Target, a bacterial DUF7768 domain-containing protein: MEKALAYVCCPSDAGKAKMQKYCRKIYELGYVPICPQFGFSPFLNEGEAEDMQAFQRMSHMVLRRCRMVVVCGKEMTGTMNTEISMADRLHIICTTLDGLIRIKEAQ

Starting minibinder, 77 residues: QNRIFLNGNLTIEELKRVKKAIEEGKKNFYIDPKDVEKADKAGLRILKAIIEAAEDEEGRKKAIEELEKRIEELKKQ

Here is the predicted structure of the unmutated complex.
Amino acid sequence: MEKALAYVCCPSDAGKAKMQKYCRKIYELGYVPICPQFGFSPFLNEGEAEDMQAFQRMSHMVLRRCRMVVVCGKEMTGTMNTEISMADRLHIICTTLDGLIRIKEAQ
Amino acid sequence: QNRIFLNGNLTIEELKRVKKAIEEGKKNFYIDPKDVEKADKAGLRILKAIIEAAEDEEGRKKAIEELEKRIEELKKQ
Repeated sequence: MEKALAYVCCPSDAGKAKMQKYCRKIYELGYVPICPQFGFSPFLNEGEAEDMQAFQRMSHMVLRRCRMVVVCGKEMTGTMNTEISMADRLHIICTTLDGLIRIKEAQ
Repeated sequence: QNRIFLNGNLTIEELKRVKKAIEEGKKNFYIDPKDVEKADKAGLRILKAIIEAAEDEEGRKKAIEELEKRIEELKKQ
């Protein structure tokens, strides 16, 4: 049975350790975490406008393939608001990581 | 158009709309994260059913049953 893809929506400056923790938790909940920061940022130059535009486009391409968007962390950025708006427009389930934990633990 | 906003504690009207959407094969629903924080146990159970309805056919059938059960429970209040 194929597990659903969950897009990790978090601040770009959250840091590798926090992103690893978010991805680990989402994996433990039974989803495949999709985190563009781990997949795309290592080969892109953040000082190059064309690379940052490419990062955004590639992130949106994978978001469209995810079953849900999981908002992680306490901070909300403009990029995160854009991703949430995309989920809304595409009718993709969008919740917080804490909310998803509460839902999955319900009996 | 096919967008359904979900509160953590769904009303009978919302439950009926979600049930119809699931019966029509729709899998995509928007859940407001802040409303999940306010949801009670019954609300969380319904949200879980809705999420799992998108995962497979058994989940879809169970979600329809849970929604029907919840609607009947609310009618008795």

The site centres on target strand residues C94 to T96 and the preceding loop, H91 to I93. Helical D88 lies on one side, and a helix bearing D98, G99, R102 and I103 on the other. The binder starts with its strand against this site and helices 2 and 3 against the latter helix.

All structures and binding effects here are computed, not measured. Substitutions are always in the binder, and each design modifies the baseline, the best design so far.

## Design 1

What does L47Y do in helix 3?

Result: It scores level with the baseline, which stays. Both leucine and tyrosine rest against target I103, so the larger ring seems tolerated without adding anything.

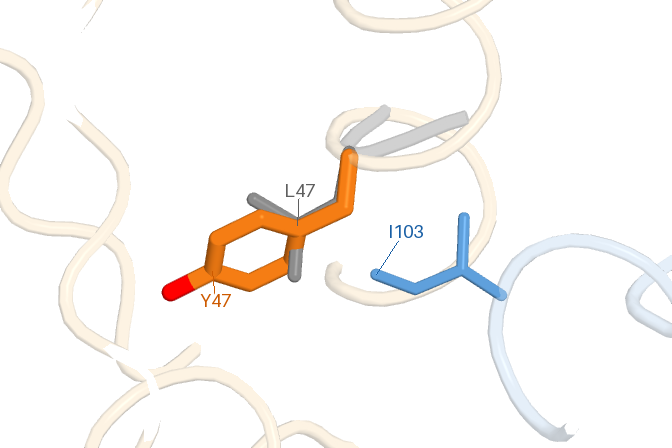
L47Y beside target I103, with the old side chain gray, the new one orange and the target blue. The close-ups each come from a single predicted structure, whose polar contacts are dashed; a bond that most other predictions lack is treated as absent in the text.

## Design 2

How does V36N/L44D/E55L fare in helices 2 and 3?

Result: It scores below the baseline and cannot be placed reliably. Originally, V36 covers target G99 and I103, L44 leans on target R102, and E55 hydrogen-bonds to target Y31. Making two hydrophobic contacts polar may be the cost.

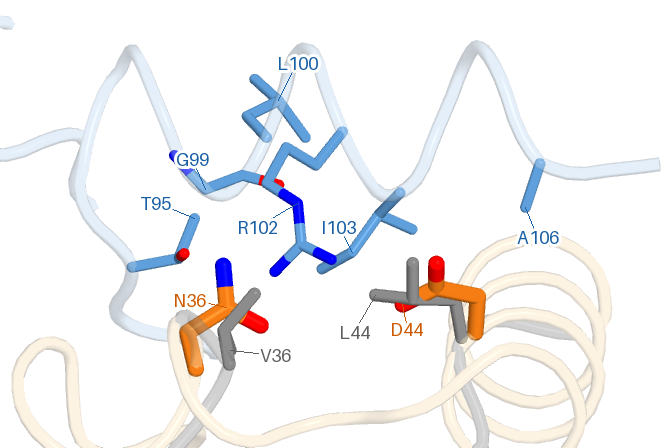
V36N/L44D laid onto the earlier pose, near target G99, R102 and I103.

## Design 3

What about N2A/N28L/F29R, in the loops and strand?

Result: Predicted binding is essentially unchanged, and the baseline stays. R29 forms a salt bridge with target D88 while binder R3 loses its own, perhaps an even trade. F29's backbone bonds disappear, and A2 and L28 make little or no contact.

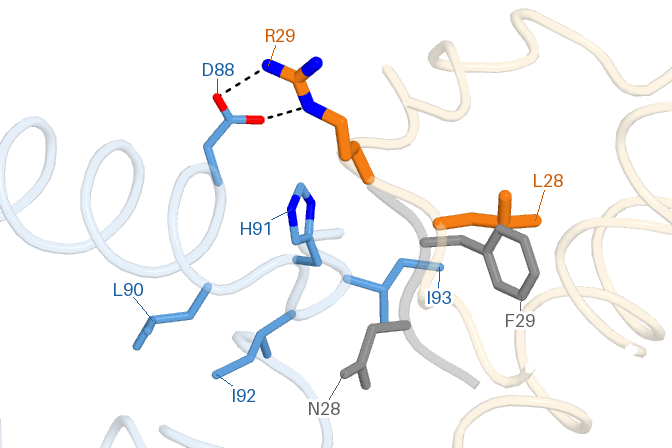
N28L/F29R near target D88, H91 and I93.

## Design 4

How does I31Q/K38T/K48I, spanning the strand and two helices, compare?

Result: It is predicted to bind worse, and its pose is uncertain. In the baseline, I31 meets target I93, K48 meets target I103 and A106, and K38 has no lasting contact. Polar glutamine may suit the hydrophobic I93 poorly.

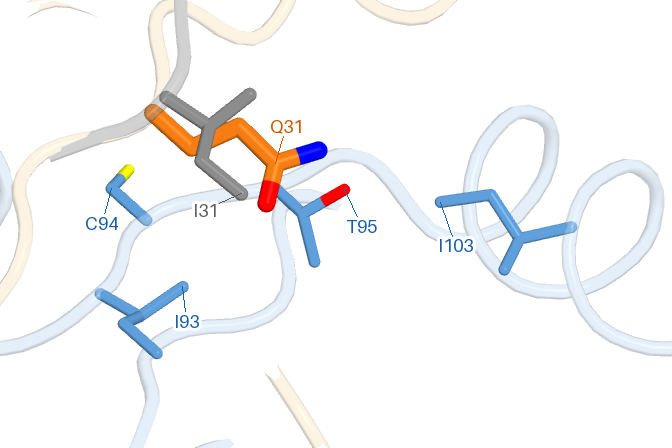
I31Q near target I93, T95 and I103.

## Design 5

What follows from N28S/P33R/E55M, in a loop and helices 2 and 3?

Result: It scores far above the baseline and replaces it. S28 hydrogen-bonds to target D88 and H91, where asparagine only touched H91. R33 trades proline's contacts with target T95 and T96 for a salt bridge with target D98. M55 gives up a hydrogen bond to target Y31 and lies against target R67 and M68.

The pose shifts, with binder K27 and F29 pairing backbone to backbone with target I93 and C94. Charge matching and new packing could both contribute.

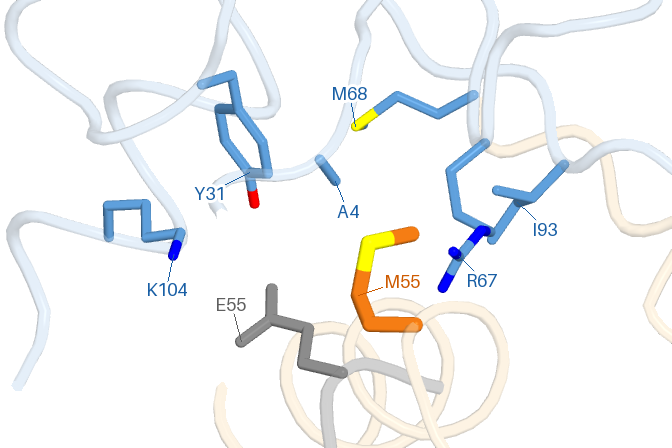
E55M near target Y31, R67 and M68.

## Design 6

What does R3V do in the N-terminal loop?

Result: It is expected to reduce affinity. R3 lies against target D88 and bonds to it through the backbone, whereas valine keeps no stable contact. A long, positive side chain probably suits this acidic spot better.

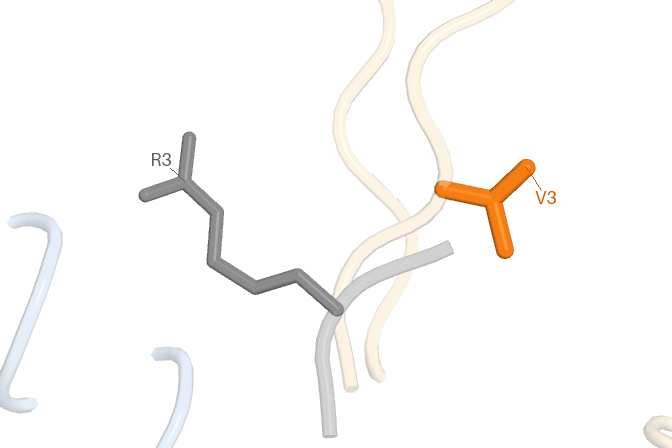
R3V, with the old binder laid onto the new pose and no target residue close enough to draw.

## Design 7

How does K27L/S28T/Y30L fare where the loop enters the strand?

Result: It scores below the baseline. T28 preserves serine's hydrogen bonds, but L27 loses the backbone pairing with target I93. L30 keeps target C94 and loses I84, suggesting that leucine cannot cover as much as the ring.

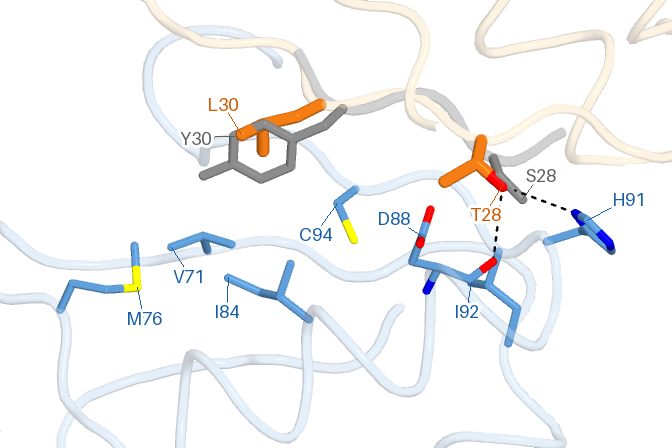
S28T/Y30L near target I84, D88, H91 and C94.

## Design 8

What about F29Y/K48A, in the strand and helix 3?

Result: It is predicted to bind better and becomes the baseline. Y29 keeps phenylalanine's contacts with target I93 and C94. A48 still touches target Q107, without lysine's hydrogen bond or its contact with target I103. Binder L44 now reaches I103 and binder Y30 reaches target V71, so a closer hydrophobic fit may explain the gain.

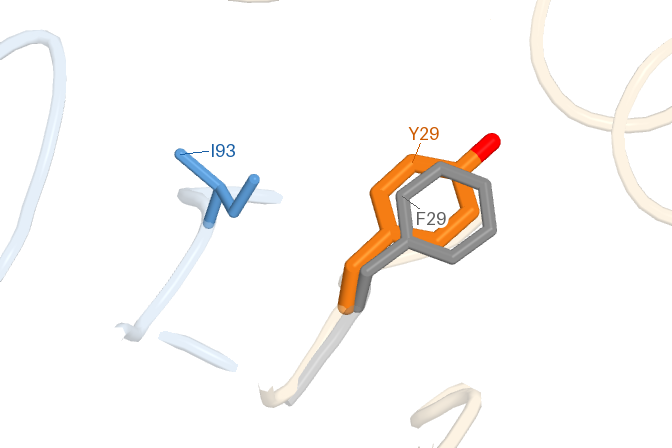
F29Y beside target I93.

## Design 9

How does R3V/S28D/L44K, in two loops and helix 3, compare?

Result: It scores far below the baseline, with no dependable pose. R3V is already unfavorable alone. Beyond that, aspartate would put like charge where S28 hydrogen-bonds to target D88, and lysine adds charge where L44 covers target I103 and A106.

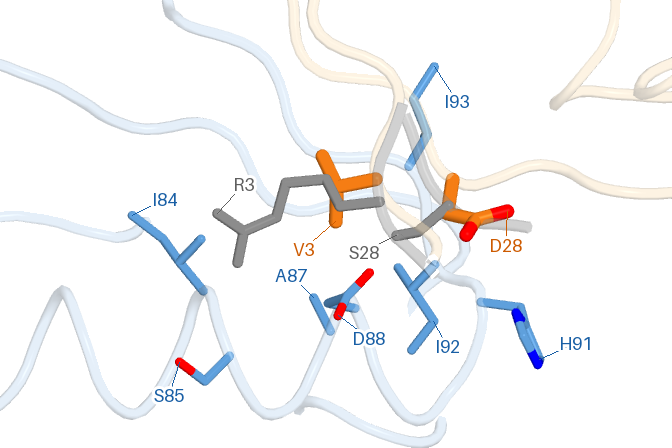
R3V/S28D near target I84, D88 and H91.

## Design 10

What does K27Y do in the loop before the strand?

Result: It is expected to enhance affinity and is carried forward. Lysine only grazes target H91, and tyrosine only grazes target H91 to I93, so direct contacts explain little. The benefit may be indirect, as binder K26 now meets H91 and binder Y30 meets target T96.

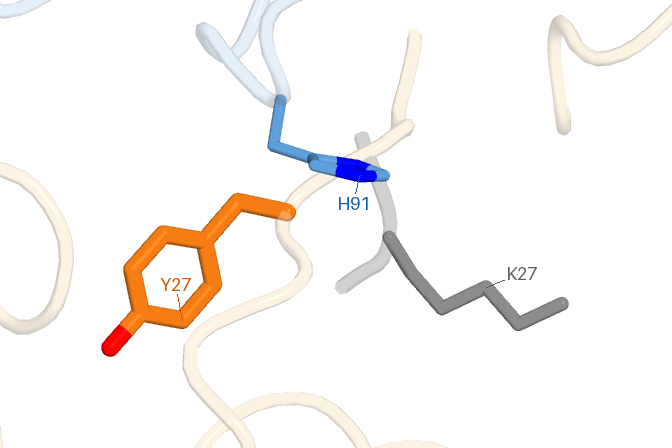
K27Y beside target H91.

## Design 11

What follows from R3N/R33L/R45F, which replaces three arginines?

Result: Predicted binding is much worse, and the pose is unresolved. In the baseline, R3 touches target I84, R33 forms a salt bridge with target D98, and R45 in helix 3 brushes target Q107. Leucine cannot make that bridge, one plausible cost among several.

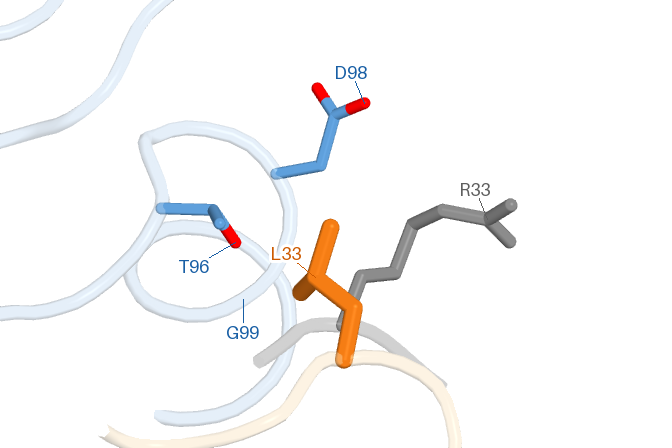
R33L near target T96, D98 and G99.

## Design 12

How does S28N/Y30K/A48K fare across the loop, strand and helix 3?

Result: It scores far below the baseline. Y30 spans target V71, I84, C94 and T96, a largely nonpolar patch that charged K30 hardly reaches. N28 loses serine's bond to target D88. K48 regains its hydrogen bond to target Q107, which does not rescue the combination.

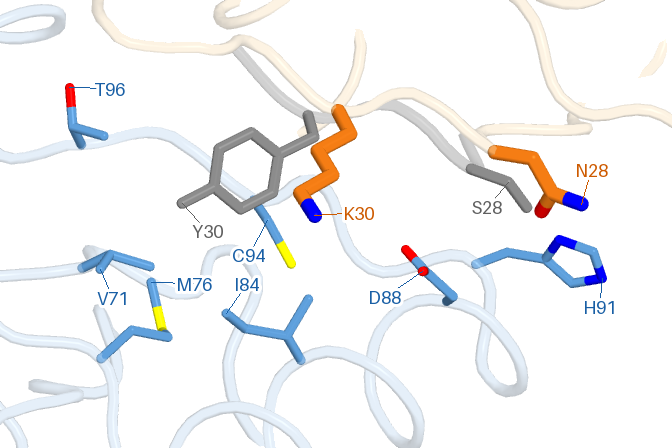
S28N/Y30K near target V71, I84, D88 and C94.

## Design 13

What about I4L/A21K/Y29F, in the first loop, helix 1 and the strand?

Result: It scores above the baseline and takes its place. Positions 4 and 21 make no steady target contact before or after, and F29 keeps tyrosine's contacts with target I93 and C94. Binder Y27 gains backbone bonds to target H91 and I93, which may help, though the responsible substitution is unclear.

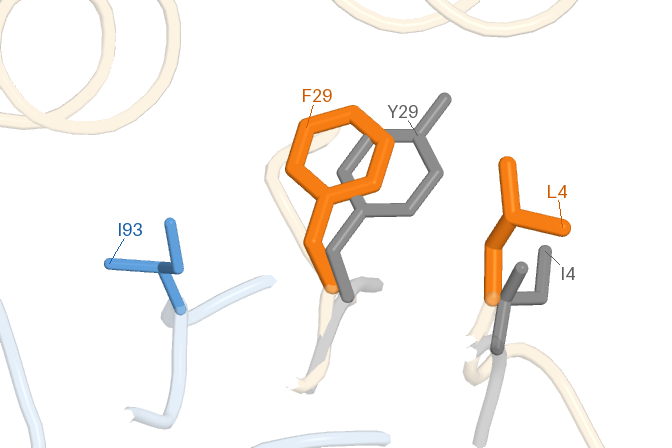
I4L/Y29F with target I93.

## Design 14

What does Y27L/S28L do in the loop?

Result: It is expected to reduce affinity sharply. L27 loses both backbone bonds to target H91 and I93. L28 keeps serine's contact with target D88 and adds H91, but its hydrophobic bulk may disturb the neighboring pairing.

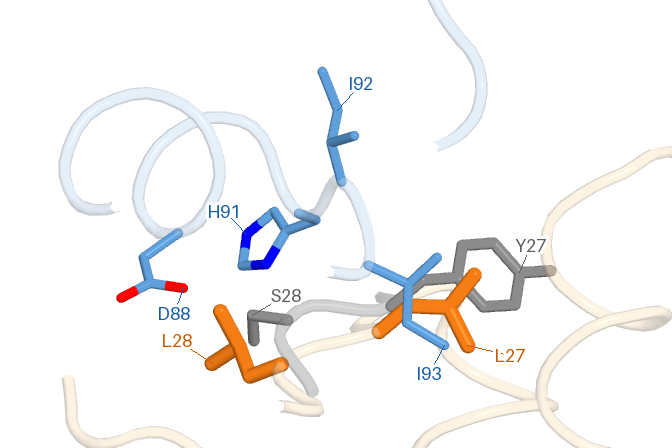
Y27L/S28L near target D88, H91 and I93.

## Design 15

How does Q1K/R33W/A54G, at the N-terminus and in helices 2 and 3, compare?

Result: It is predicted to bind worse. W33 adds contacts with target G99 and R102 but offers no positive charge to target D98. G54 trades alanine's contact with target I93 for a backbone bond to target R67, and glycine may loosen the helix. K1 loses glutamine's faint contact with target D88.

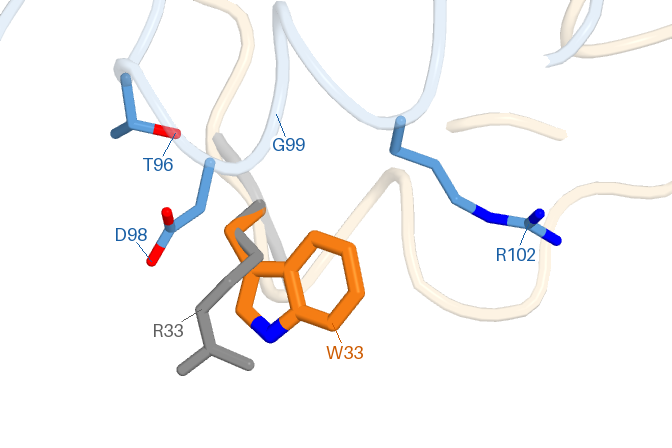
R33W near target D98, G99 and R102.

## Design 16

What follows from K26R/V36F/L47F, in the loop and helices 2 and 3?

Result: It scores below the baseline. R26 adds a hydrogen bond to target H91, and F36 stays on target G99 and I103, but F47 largely loses leucine's contact with I103. Binder Y27's backbone pairing also goes. Tyrosine is tolerated at 47, so ring size alone is an unlikely cause, though two new rings together may crowd the site.

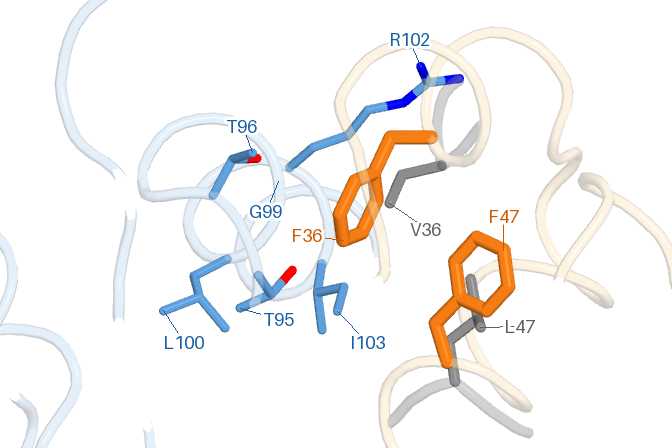
V36F/L47F near target G99, R102 and I103.

## Design 17

How does V36I/A48G/M55F fare in helices 2 and 3?

Result: It scores about even with the baseline, which stays. I36 keeps valine's contacts, and F55 covers target A4, Y31, R67 and M68 as methionine does. G48 only skims target Q107, where alanine rests. Similar hydrophobic side chains seem acceptable at 36 and 55.

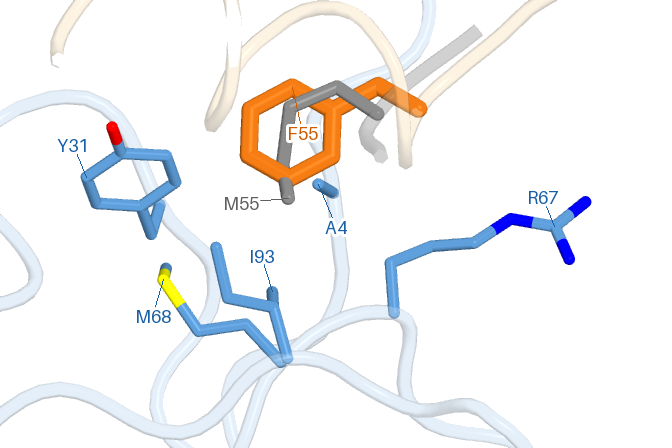
M55F near target A4, Y31, R67 and M68.

## Design 18

What about R3F/L44F/I50F, in the first loop and helix 3?

Result: It is predicted to bind far worse. F3 adds contacts with target I84 and C94 but removes the positive charge beside target D88. F44 shifts from target I103 toward R102, and position 50 remains marginal to target I93. Binder E52 loses its salt bridge with target K104, so the rings may disturb the wider fit.

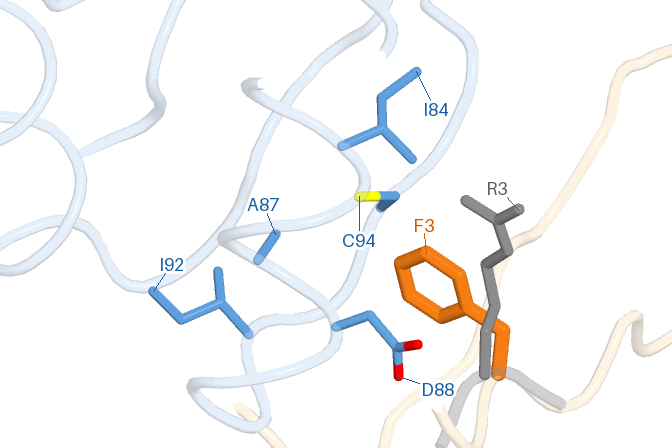
R3F near target I84, D88 and C94.

## Design 19

What does Y27V/F29L/A48K do across the loop, strand and helix 3?

Result: It scores well below the baseline, a large drop. V27 loses the backbone bonds to target H91 and I93, a likely cost. L29 keeps phenylalanine's contacts, while K48 touches target I103 in place of Q107.

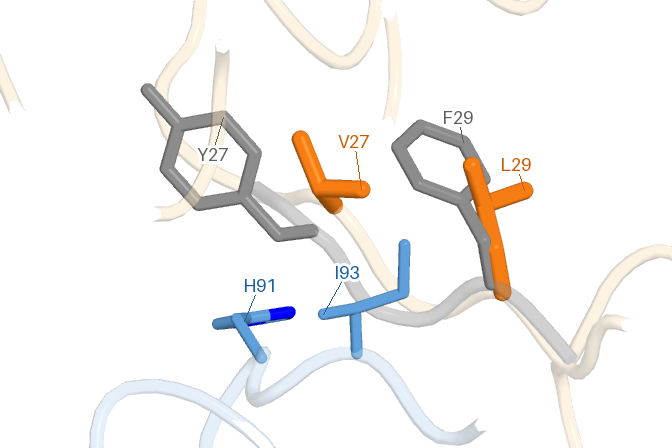
Y27V/F29L near target H91 and I93.

## What the predictions favor

Design 13 is the best overall, with a confidently modelled interface, and is predicted to bind far better than the start. It carries I4L/A21K/K27Y/N28S/P33R/K48A/E55M.

Final sequence: QNRLFLNGNLTIEELKRVKKKIEEGKYSFYIDRKDVEKADKAGLRILAAIIEAAMDEEGRKKAIEELEKRIEELKKQ

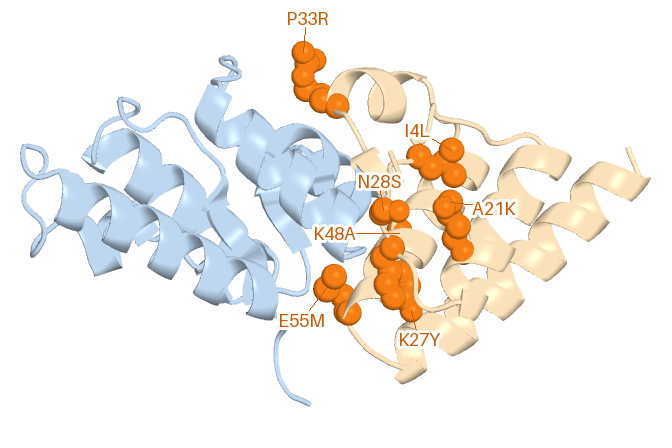
The final complex, with the target pale blue, the binder pale orange and side chains that differ from the start as orange spheres.

The predictions favor backbone pairing from binder positions 27, 29 and 31 along target H91 to T96. Around it, they favor tyrosine at 27, small polar serine at 28, an aromatic ring at 29, and Y30 over target V71, I84 and C94. Arginines at 3 and 33 suit target D88 and D98.

Hydrophobic V36, L44, L47 and I51 cover target I103, with E52 pairing with target K104 and small alanine at 48. Methionine or phenylalanine at 55 fits beside target Y31, R67 and M68.

The predictions argue against removing either arginine, putting leucine or valine at 27, placing charge at 30 or 44, or adding several bulky rings together. Only the preferences for R3 over valine and Y27 over lysine rest on single substitutions; the others are inferred from combinations and contacts.